# Side-chain swaps in an antibody Fv against a DUF6894 family protein

The target is a DUF6894 family protein from Roseovarius.

Target sequence: MAHFYFDVNDGRKRSVDDYGVTYNIKDEAKQAAMRELSLIIRDDLPDGERANYVVTVRDETSTPIYVVMAAVMGESLLEYT

Starting Fv, with VH and VL each numbered sequentially: VH: QVQLVQSGAEVKKPGSSVKVSCKASGGTFSGDHVSWVRQAPGQGLEWMGWINSYSGYPNYAQKFQGRVIITADESSNTAYMELNSLKSEDTAVYYCAKPGDGSRSWILRRLDKRVAIWGQGTMVTVSS VL: DIVLTQTPLSLPVSLGDQASISCRSSQSLLDEDGDTFLHWYLQKPGQSPKLLIYKVSNRESGVPDRFSGSGSGTDFTLKISRVEAEDLGVYFCSQVAKGGIQTFGAGTKLELK

Folding the sequences together gives this model.
Amino acid sequence: MAHFYFDVNDGRKRSVDDYGVTYNIKDEAKQAAMRELSLIIRDDLPDGERANYVVTVRDETSTPIYVVMAAVMGESLLEYT
Amino acid sequence: QVQLVQSGAEVKKPGSSVKVSCKASGGTFSGDHVSWVRQAPGQGLEWMGWINSYSGYPNYAQKFQGRVIITADESSNTAYMELNSLKSEDTAVYYCAKPGDGSRSWILRRLDKRVAIWGQGTMVTVSS
Amino acid sequence: DIVLTQTPLSLPVSLGDQASISCRSSQSLLDEDGDTFLHWYLQKPGQSPKLLIYKVSNRESGVPDRFSGSGSGTDFTLKISRVEAEDLGVYFCSQVAKGGIQTFGAGTKLELK
């Protein structure tokens, strides 16, 4: 059983977690980070915007132990401007 | 919007226990941090602890450590607060509360630390 | 152990008055990331607390613009520019510390003269 912290960087703002969440094992925290990244992307569907998302999992010593990242990119194929 | 619906009022004798339920209606907790706060008659608000609804592991206020048990049951979409060894000074309205619904991710919902959604409260009276 | 001290404890007003409520913290609420998680609630008789202002000065959705919050460090103020009947009740300041630990002020009762 261990306590983990979940930081988010959405390319504009870095949000640092000081609550943490306790899980039985590290793999549960990794799975949570992946699931939450997908939900963050789904919320942040801006018009034609390119975005990079990073969720970082830290342990109770504040050491990063896992990172999950995604890039979202849209491009118009018929524009020359 | 998610609403928090709490169990009904209870009258208890000193030395007994009470278990108050808090059910999310119109949605789920979705990994939210569910907080428990009480208010004695004519008094201010007192934080008791919180639980993350996915992990099921609570964090308790020092004052209540050893007397309070906070749990969550994801299958029933319900959180619980149990207070043991009741005294007359535990007579209060007990509230559950959670972050607002501004994001699908519970990580983002708690970042500004506001607690926006409150249950209706459960009056617990401890008297002989 | 952060203690929030509200003044006054009772604030008698007439409708249309400006009202000002103070909340003072025993230690600075400015965290290492530059954030301050100082919030204001209104509790009307027989009701749950309602969030009005979060992070010092941000109005919660649906809160009228006659409510404003200000302050920094240890000293914070909630102002109501023109008190209406629906504004009567008890106002609490609250802070959220590291680990989600909450504390509340004792409350300020806004009541008619």

All structures and binding outcomes here are computed predictions rather than measurements.

## Trial 1: VL D35N

The VL D35N swap is predicted to leave the Fv better able to bind than the starting design. The aspartate in CDR-L1 has no steady contact, whereas asparagine hydrogen bonds to the backbone of target R14. Asparagine is nearly the same size, but it is neutral and can donate a hydrogen bond, which probably suits this stretch of target strand. Elsewhere, VH N52 gains a bond to the backbone of target G20, while VH L108 and L111 lose some packing. This variant becomes the baseline, the design on which further swaps are made.

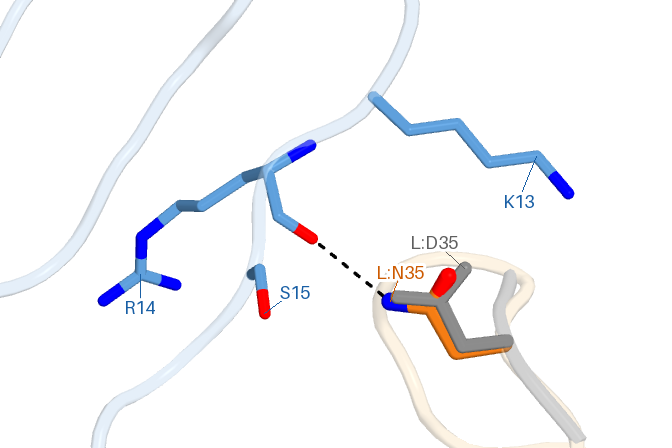
VL D35N near target K13, R14 and S15, with the old binder laid onto the new pose, the old side chain gray, the new one orange and target residues blue. In every panel, a dashed line is a polar contact in that particular model; the text follows the consensus of the predictions, so the two can differ.

## Trial 2: VH K113R

Under VH K113R, predicted affinity falls far below the baseline. This CDR-H3 lysine packs against target D18, forms a salt bridge with it and hydrogen bonds to the backbone of target V16. Arginine keeps the charge, but its broad, flat tip may not fit the same arrangement. The variant cannot be placed reliably on the target, so that explanation is tentative. The baseline keeps its lysine.

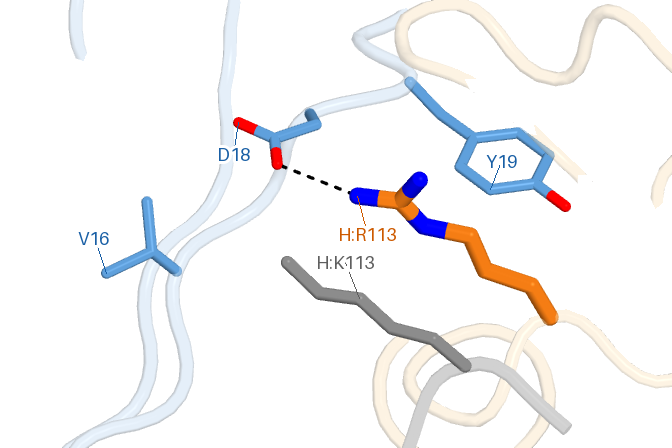
VH K113R beside target V16, D18 and Y19.

## Trial 3: VH S105T + VL N35M

Together, VH S105T + VL N35M push modelled binding sharply downward. In the baseline, VH S105 in CDR-H3 hydrogen bonds to target E36 and rests against target L39, both on a helix. Threonine adds a methyl group that could crowd this spot, while a methionine side chain cannot reproduce the bond from VL N35 to the target backbone. With two swaps and no dependable pose, neither can be singled out. Both are discarded.

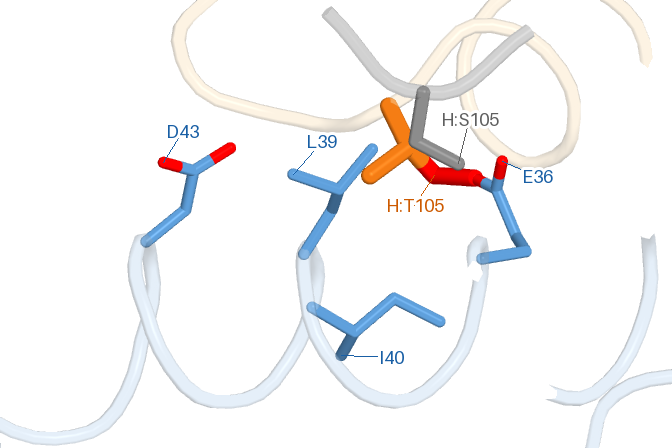
VH S105T with target E36, L39, I40 and D43.

## Trial 4: VH W106R + VL N35D

With VH W106R + VL N35D in place, the Fv is expected to bind far worse than the baseline. The CDR-H3 tryptophan packs against target F6, V21 and E36, and hydrogen bonds to that glutamate through both side chain and backbone. Arginine retains only the backbone bond. The restored VL aspartate trades the bond to the target R14 backbone for packing and a salt bridge with target K13.

Losing an aromatic ring from a largely hydrophobic patch is probably costly, but this pair also undoes the favorable swap of trial 1, so the damage may be shared. The baseline stands.

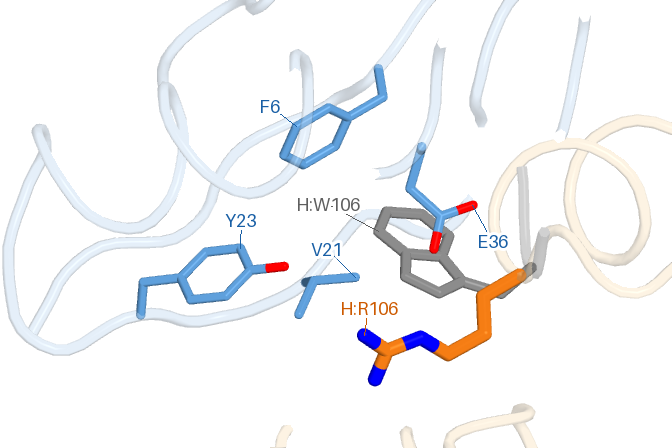
VH W106R among target F6, V21, Y23 and E36.

## Trial 5: VH R110Y + VL G34K

The VH R110Y + VL G34K variant is predicted to be less able to bind than the baseline. VH R110 in CDR-H3 forms a salt bridge with target D17, lies against target Y19 and bonds to the backbone of target G20. Tyrosine hydrogen bonds to target D17 and packs against it, Y19 and V21, but gives up the charge pairing and the backbone bond.

In CDR-L1, the backbone of VL G34 bonds to target K13, whereas lysine makes no lasting contact and brings a like charge toward that residue. The added packing apparently fails to repay the lost polar contacts, though each swap's share is unknown. Neither is kept.

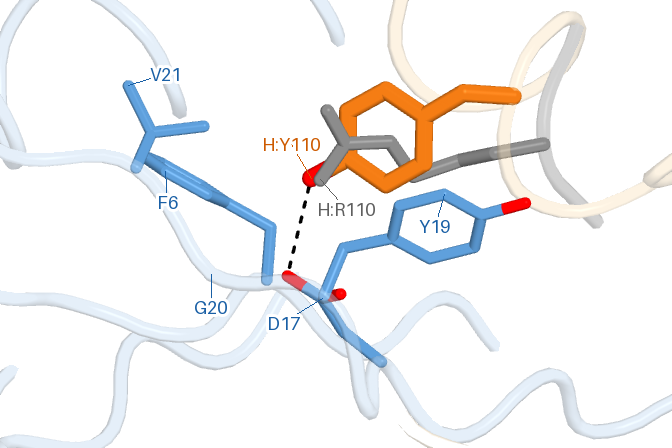
VH R110Y with target F6, D17, Y19, G20 and V21.

## Trial 6: VH S105Q

Under VH S105Q, computed affinity drops steeply from the baseline. No trustworthy pose emerges, so there are no new contacts to compare with those serine makes to target E36 and L39. This time the swap stands alone, showing that the position itself is sensitive. A tight space against the helix would fit both this result and the threonine-containing variant of trial 3. Serine stays.

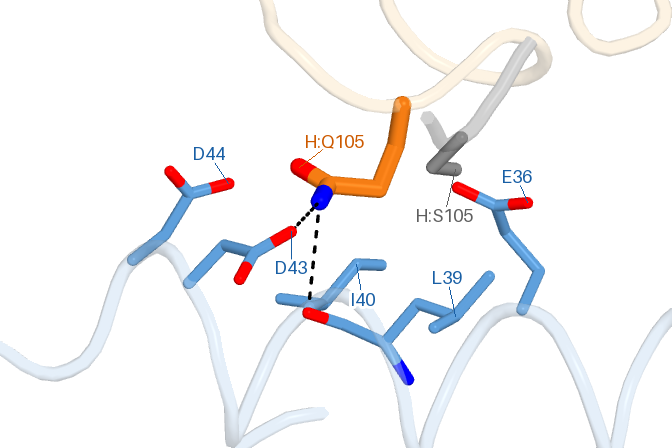
VH S105Q near target E36, L39, I40, D43 and D44.

## Trial 7: VH S55D

VH S55D pushes predicted binding upward from the baseline. The CDR-H2 serine simply rests against target T22. Aspartate keeps that contact and adds hydrogen bonds to the threonine's side chain and backbone. Its carboxylate reaches farther than a serine hydroxyl and is a good acceptor, which likely explains the gain, although CDR-H3 packing on the helix also shifts. The baseline now carries VH S55D + VL D35N.

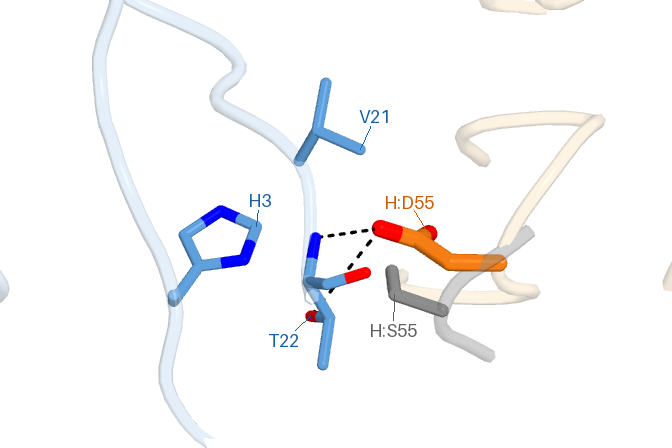
VH S55D beside target H3, V21 and T22.

## Trial 8: VH L111V

With VH L111V in place, the Fv is expected to bind worse than the new baseline. Both side chains at this CDR-H3 position pack against target V8 and S15, but with valine the loop's backbone bond to target S15 disappears. The backbone of VL G99 also loses its bond to target D18. Valine is shorter and branches closer to the main chain, so it may keep the packing only by shifting the loop. Leucine is retained.

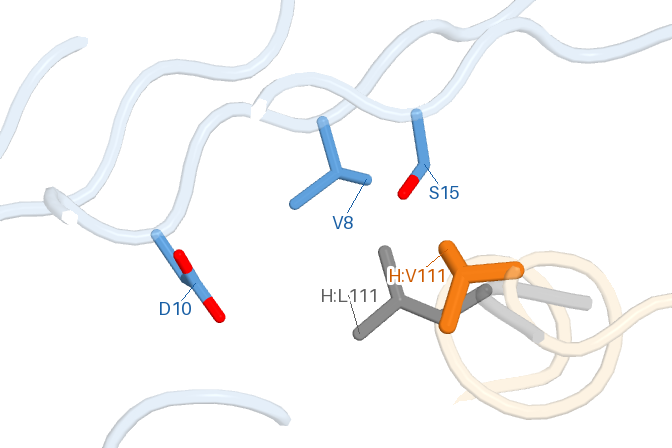
VH L111V with target V8, D10 and S15.

## Trial 9: VH Y57S

The VH Y57S swap is predicted to leave the Fv less able to bind than the baseline. The CDR-H2 tyrosine lies against target H3, while serine only grazes target T22. Nearby, VH N52 loses its bond to the target G20 backbone, and some CDR-H3 contacts rearrange. The ring seems to span a gap that a small side chain cannot, and it stays in the baseline.

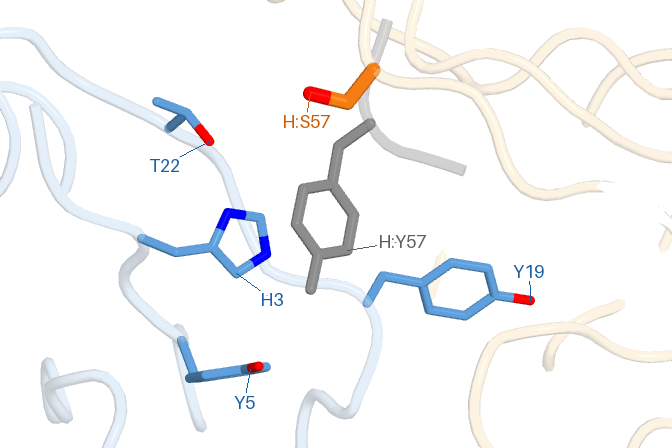
VH Y57S near target H3, Y5, Y19 and T22.

## Trial 10: VH G31Y + VL D33E

Under VH G31Y + VL D33E, modelled affinity rises above the baseline. In CDR-H1, glycine has no stable contact, while tyrosine reaches target V21. In CDR-L1, glutamate preserves the aspartate's packing and salt bridge with target R14, and its longer side chain also touches target V16. Each swap adds packing against a valine, so either could contribute, and this trial cannot separate them. Both enter the baseline.

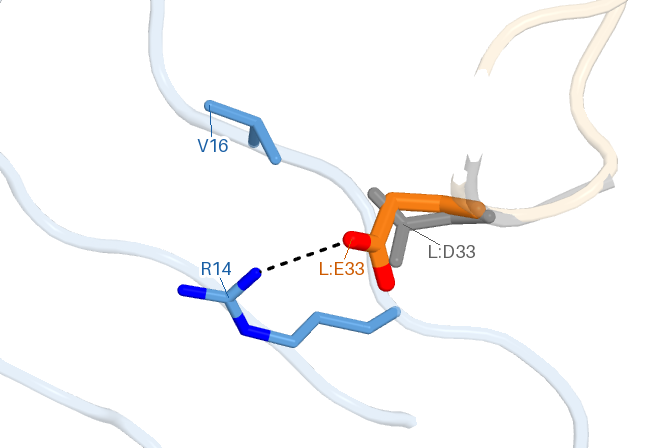
VL D33E beside target R14 and V16.

## Trial 11: VH Y31G

VH Y31G pushes computed binding downward from the baseline. Returning to glycine removes the packing against target V21. Because VL E33 stays in place, this reversal isolates the tyrosine and shows that it contributes to the prediction, probably by covering hydrophobic surface. It does not establish whether VL D33E helps on its own. The baseline keeps both residues.

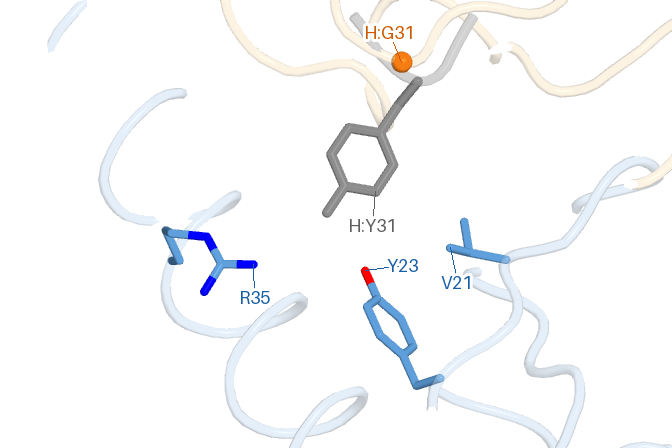
VH Y31G with target V21, Y23 and R35.

## Trial 12: VH W106Y + VL N35Y

With VH W106Y + VL N35Y in place, the Fv is expected to bind much more weakly than the baseline. VH Y106 still packs against target V21 and E36 and gains a hydrogen bond to target Y23, but it loses the contact with target F6 and the side-chain bond to target E36. VL Y35 lies against target K13 and S15 and bonds to the latter, giving up the bond to the target R14 backbone. VH Y31 also loses its contact with target V21.

The new hydrogen bonds seem a poor exchange for the original fit, though the loss cannot be assigned to either tyrosine. Neither is carried forward.

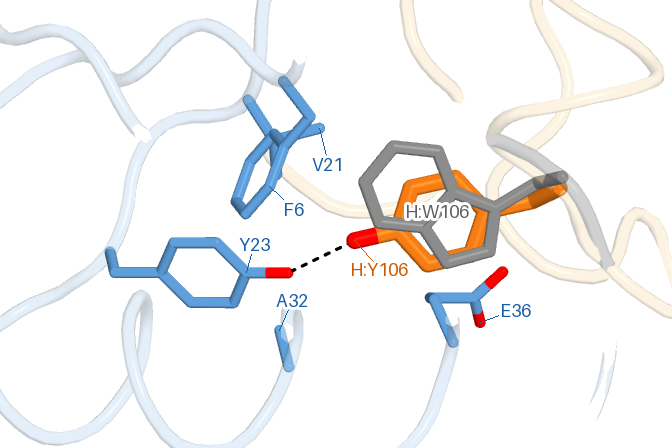
VH W106Y among target F6, V21, Y23, A32 and E36.

## Trial 13: VH K113P

The VH K113P variant is predicted to be far less able to bind than the baseline. Proline merely brushes target Y19, leaving no salt bridge to target D18 and no bond to the target V16 backbone. Its ring also restricts the main chain, which may be why VH L111 loses its backbone bond to target S15. Taken with trial 2, this suggests that the position depends on both the charge and the shape of lysine. The baseline is unchanged.

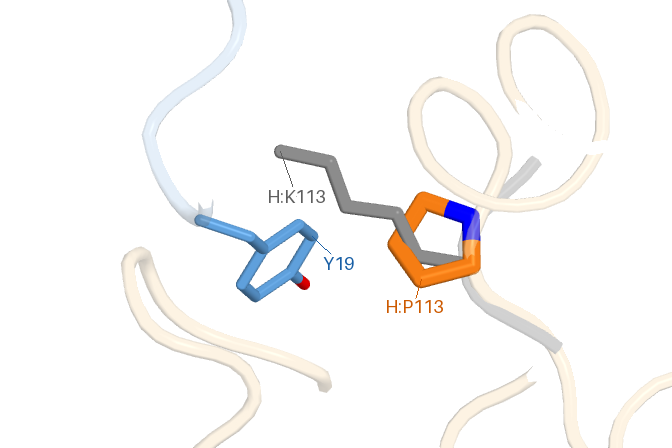
VH K113P near target Y19, with the old binder laid onto the new pose.

## Trial 14: VH W106F

Under VH W106F, predicted affinity holds about steady. Phenylalanine preserves the packing against target F6, V21 and E36, along with the backbone bond to that glutamate, but it cannot make tryptophan's side-chain bond. Around target D43, hydrogen bonds from VH S103 and the VH R104 backbone replace a salt bridge.

The tryptophan's side-chain bond therefore looks dispensable, or at least open to compensation. Packing on target F6 may matter more, since arginine and tyrosine both lose it, although each comes with a second swap. With no clear gain, the baseline keeps tryptophan.

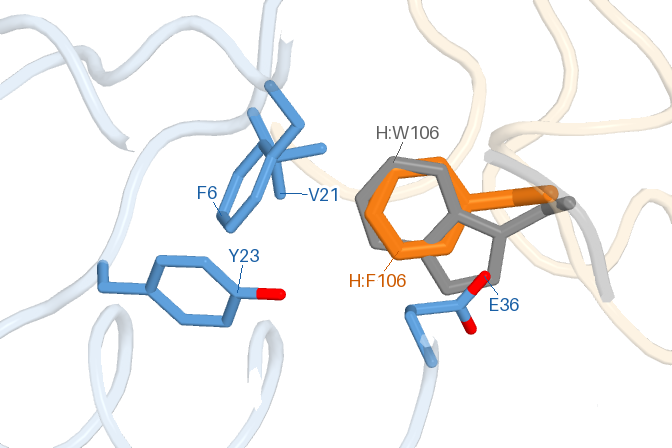
VH W106F with target F6, V21, Y23 and E36.

## Trial 15: VH W106F + VH K113R

Together, VH W106F + VH K113R push modelled binding below the baseline. Phenylalanine makes the same contacts as in trial 14. Arginine keeps the packing and salt bridge with target D18 but loses the bond to the target V16 backbone, and VH L111 loses its backbone bond to target S15.

Since VH W106F alone is roughly neutral, arginine is the likely cause. The drop is smaller than in trial 2, which has a different background, but both suggest that preserving charge is not enough. Neither swap is kept.

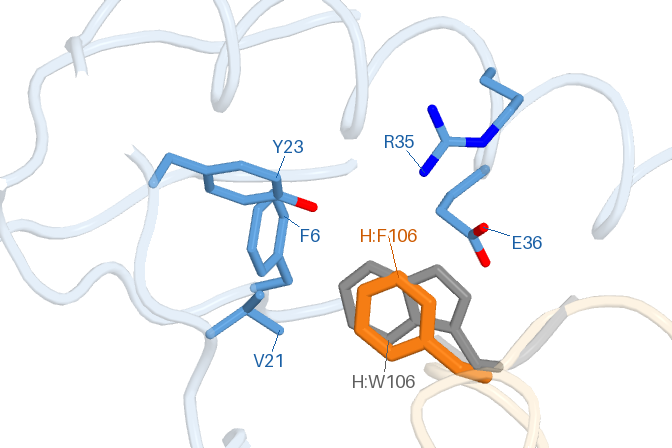
VH W106F among target F6, V21, Y23, R35 and E36.

## The resulting design

The best design overall is the baseline from trial 10, carrying VH G31Y + VH S55D + VL D33E + VL D35N. It is predicted to bind far better than the starting Fv, and its interface is modelled with confidence.

Final Fv: VH: QVQLVQSGAEVKKPGSSVKVSCKASGGTFSYDHVSWVRQAPGQGLEWMGWINSYDGYPNYAQKFQGRVIITADESSNTAYMELNSLKSEDTAVYYCAKPGDGSRSWILRRLDKRVAIWGQGTMVTVSS VL: DIVLTQTPLSLPVSLGDQASISCRSSQSLLDEEGNTFLHWYLQKPGQSPKLLIYKVSNRESGVPDRFSGSGSGTDFTLKISRVEAEDLGVYFCSQVAKGGIQTFGAGTKLELK

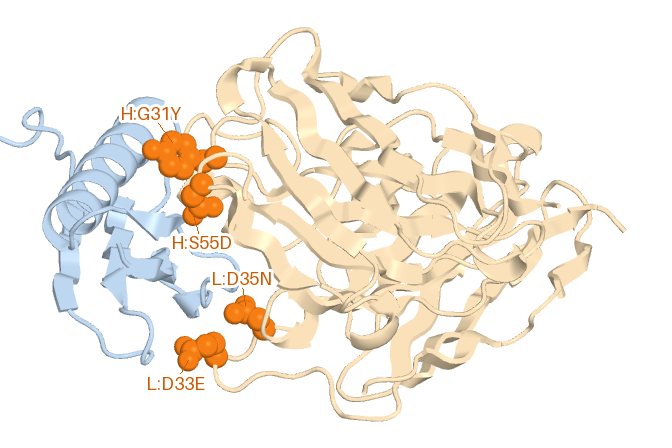
The whole final complex, with the target pale blue, the binder pale orange and the side chains that differ from the start shown as orange spheres.

## What this target wants from a binder

The predictions favor keeping CDR-H3 as the core of the interface. VH 106 needs a hydrophobic aromatic ring, tryptophan or phenylalanine, against target F6, V21 and E36. Beside it, a small serine suits VH 105, and the untested VH I107 and L108 add packing. Along target residues 15 to 20, the favored set is arginine at VH 110 for target D17, leucine at VH 111 for target S15, and lysine at VH 113 for target D18 and the V16 backbone. The evidence for that arginine comes only from a paired swap.

The predicted gains lie in the surrounding loops. Asparagine at VL 35 and aspartate at VH 55 offer short polar side chains that bond to the target backbone at R14 and T22. Tyrosine at VH 31 adds packing against target V21, and the existing tyrosine at VH 57 is worth keeping against target H3. Glutamate at VL 33 pairs with target R14, though its separate benefit is untested.

The predictions argue against enlarging VH S105, shortening VH Y31, Y57 or L111, and replacing VH K113, even with arginine. Less directly, they disfavor arginine or tyrosine at VH 106 and bulky residues at VL 35. Overall, they favor adding contacts from underused positions while preserving the hydrophobic packing and backbone hydrogen bonds already in place.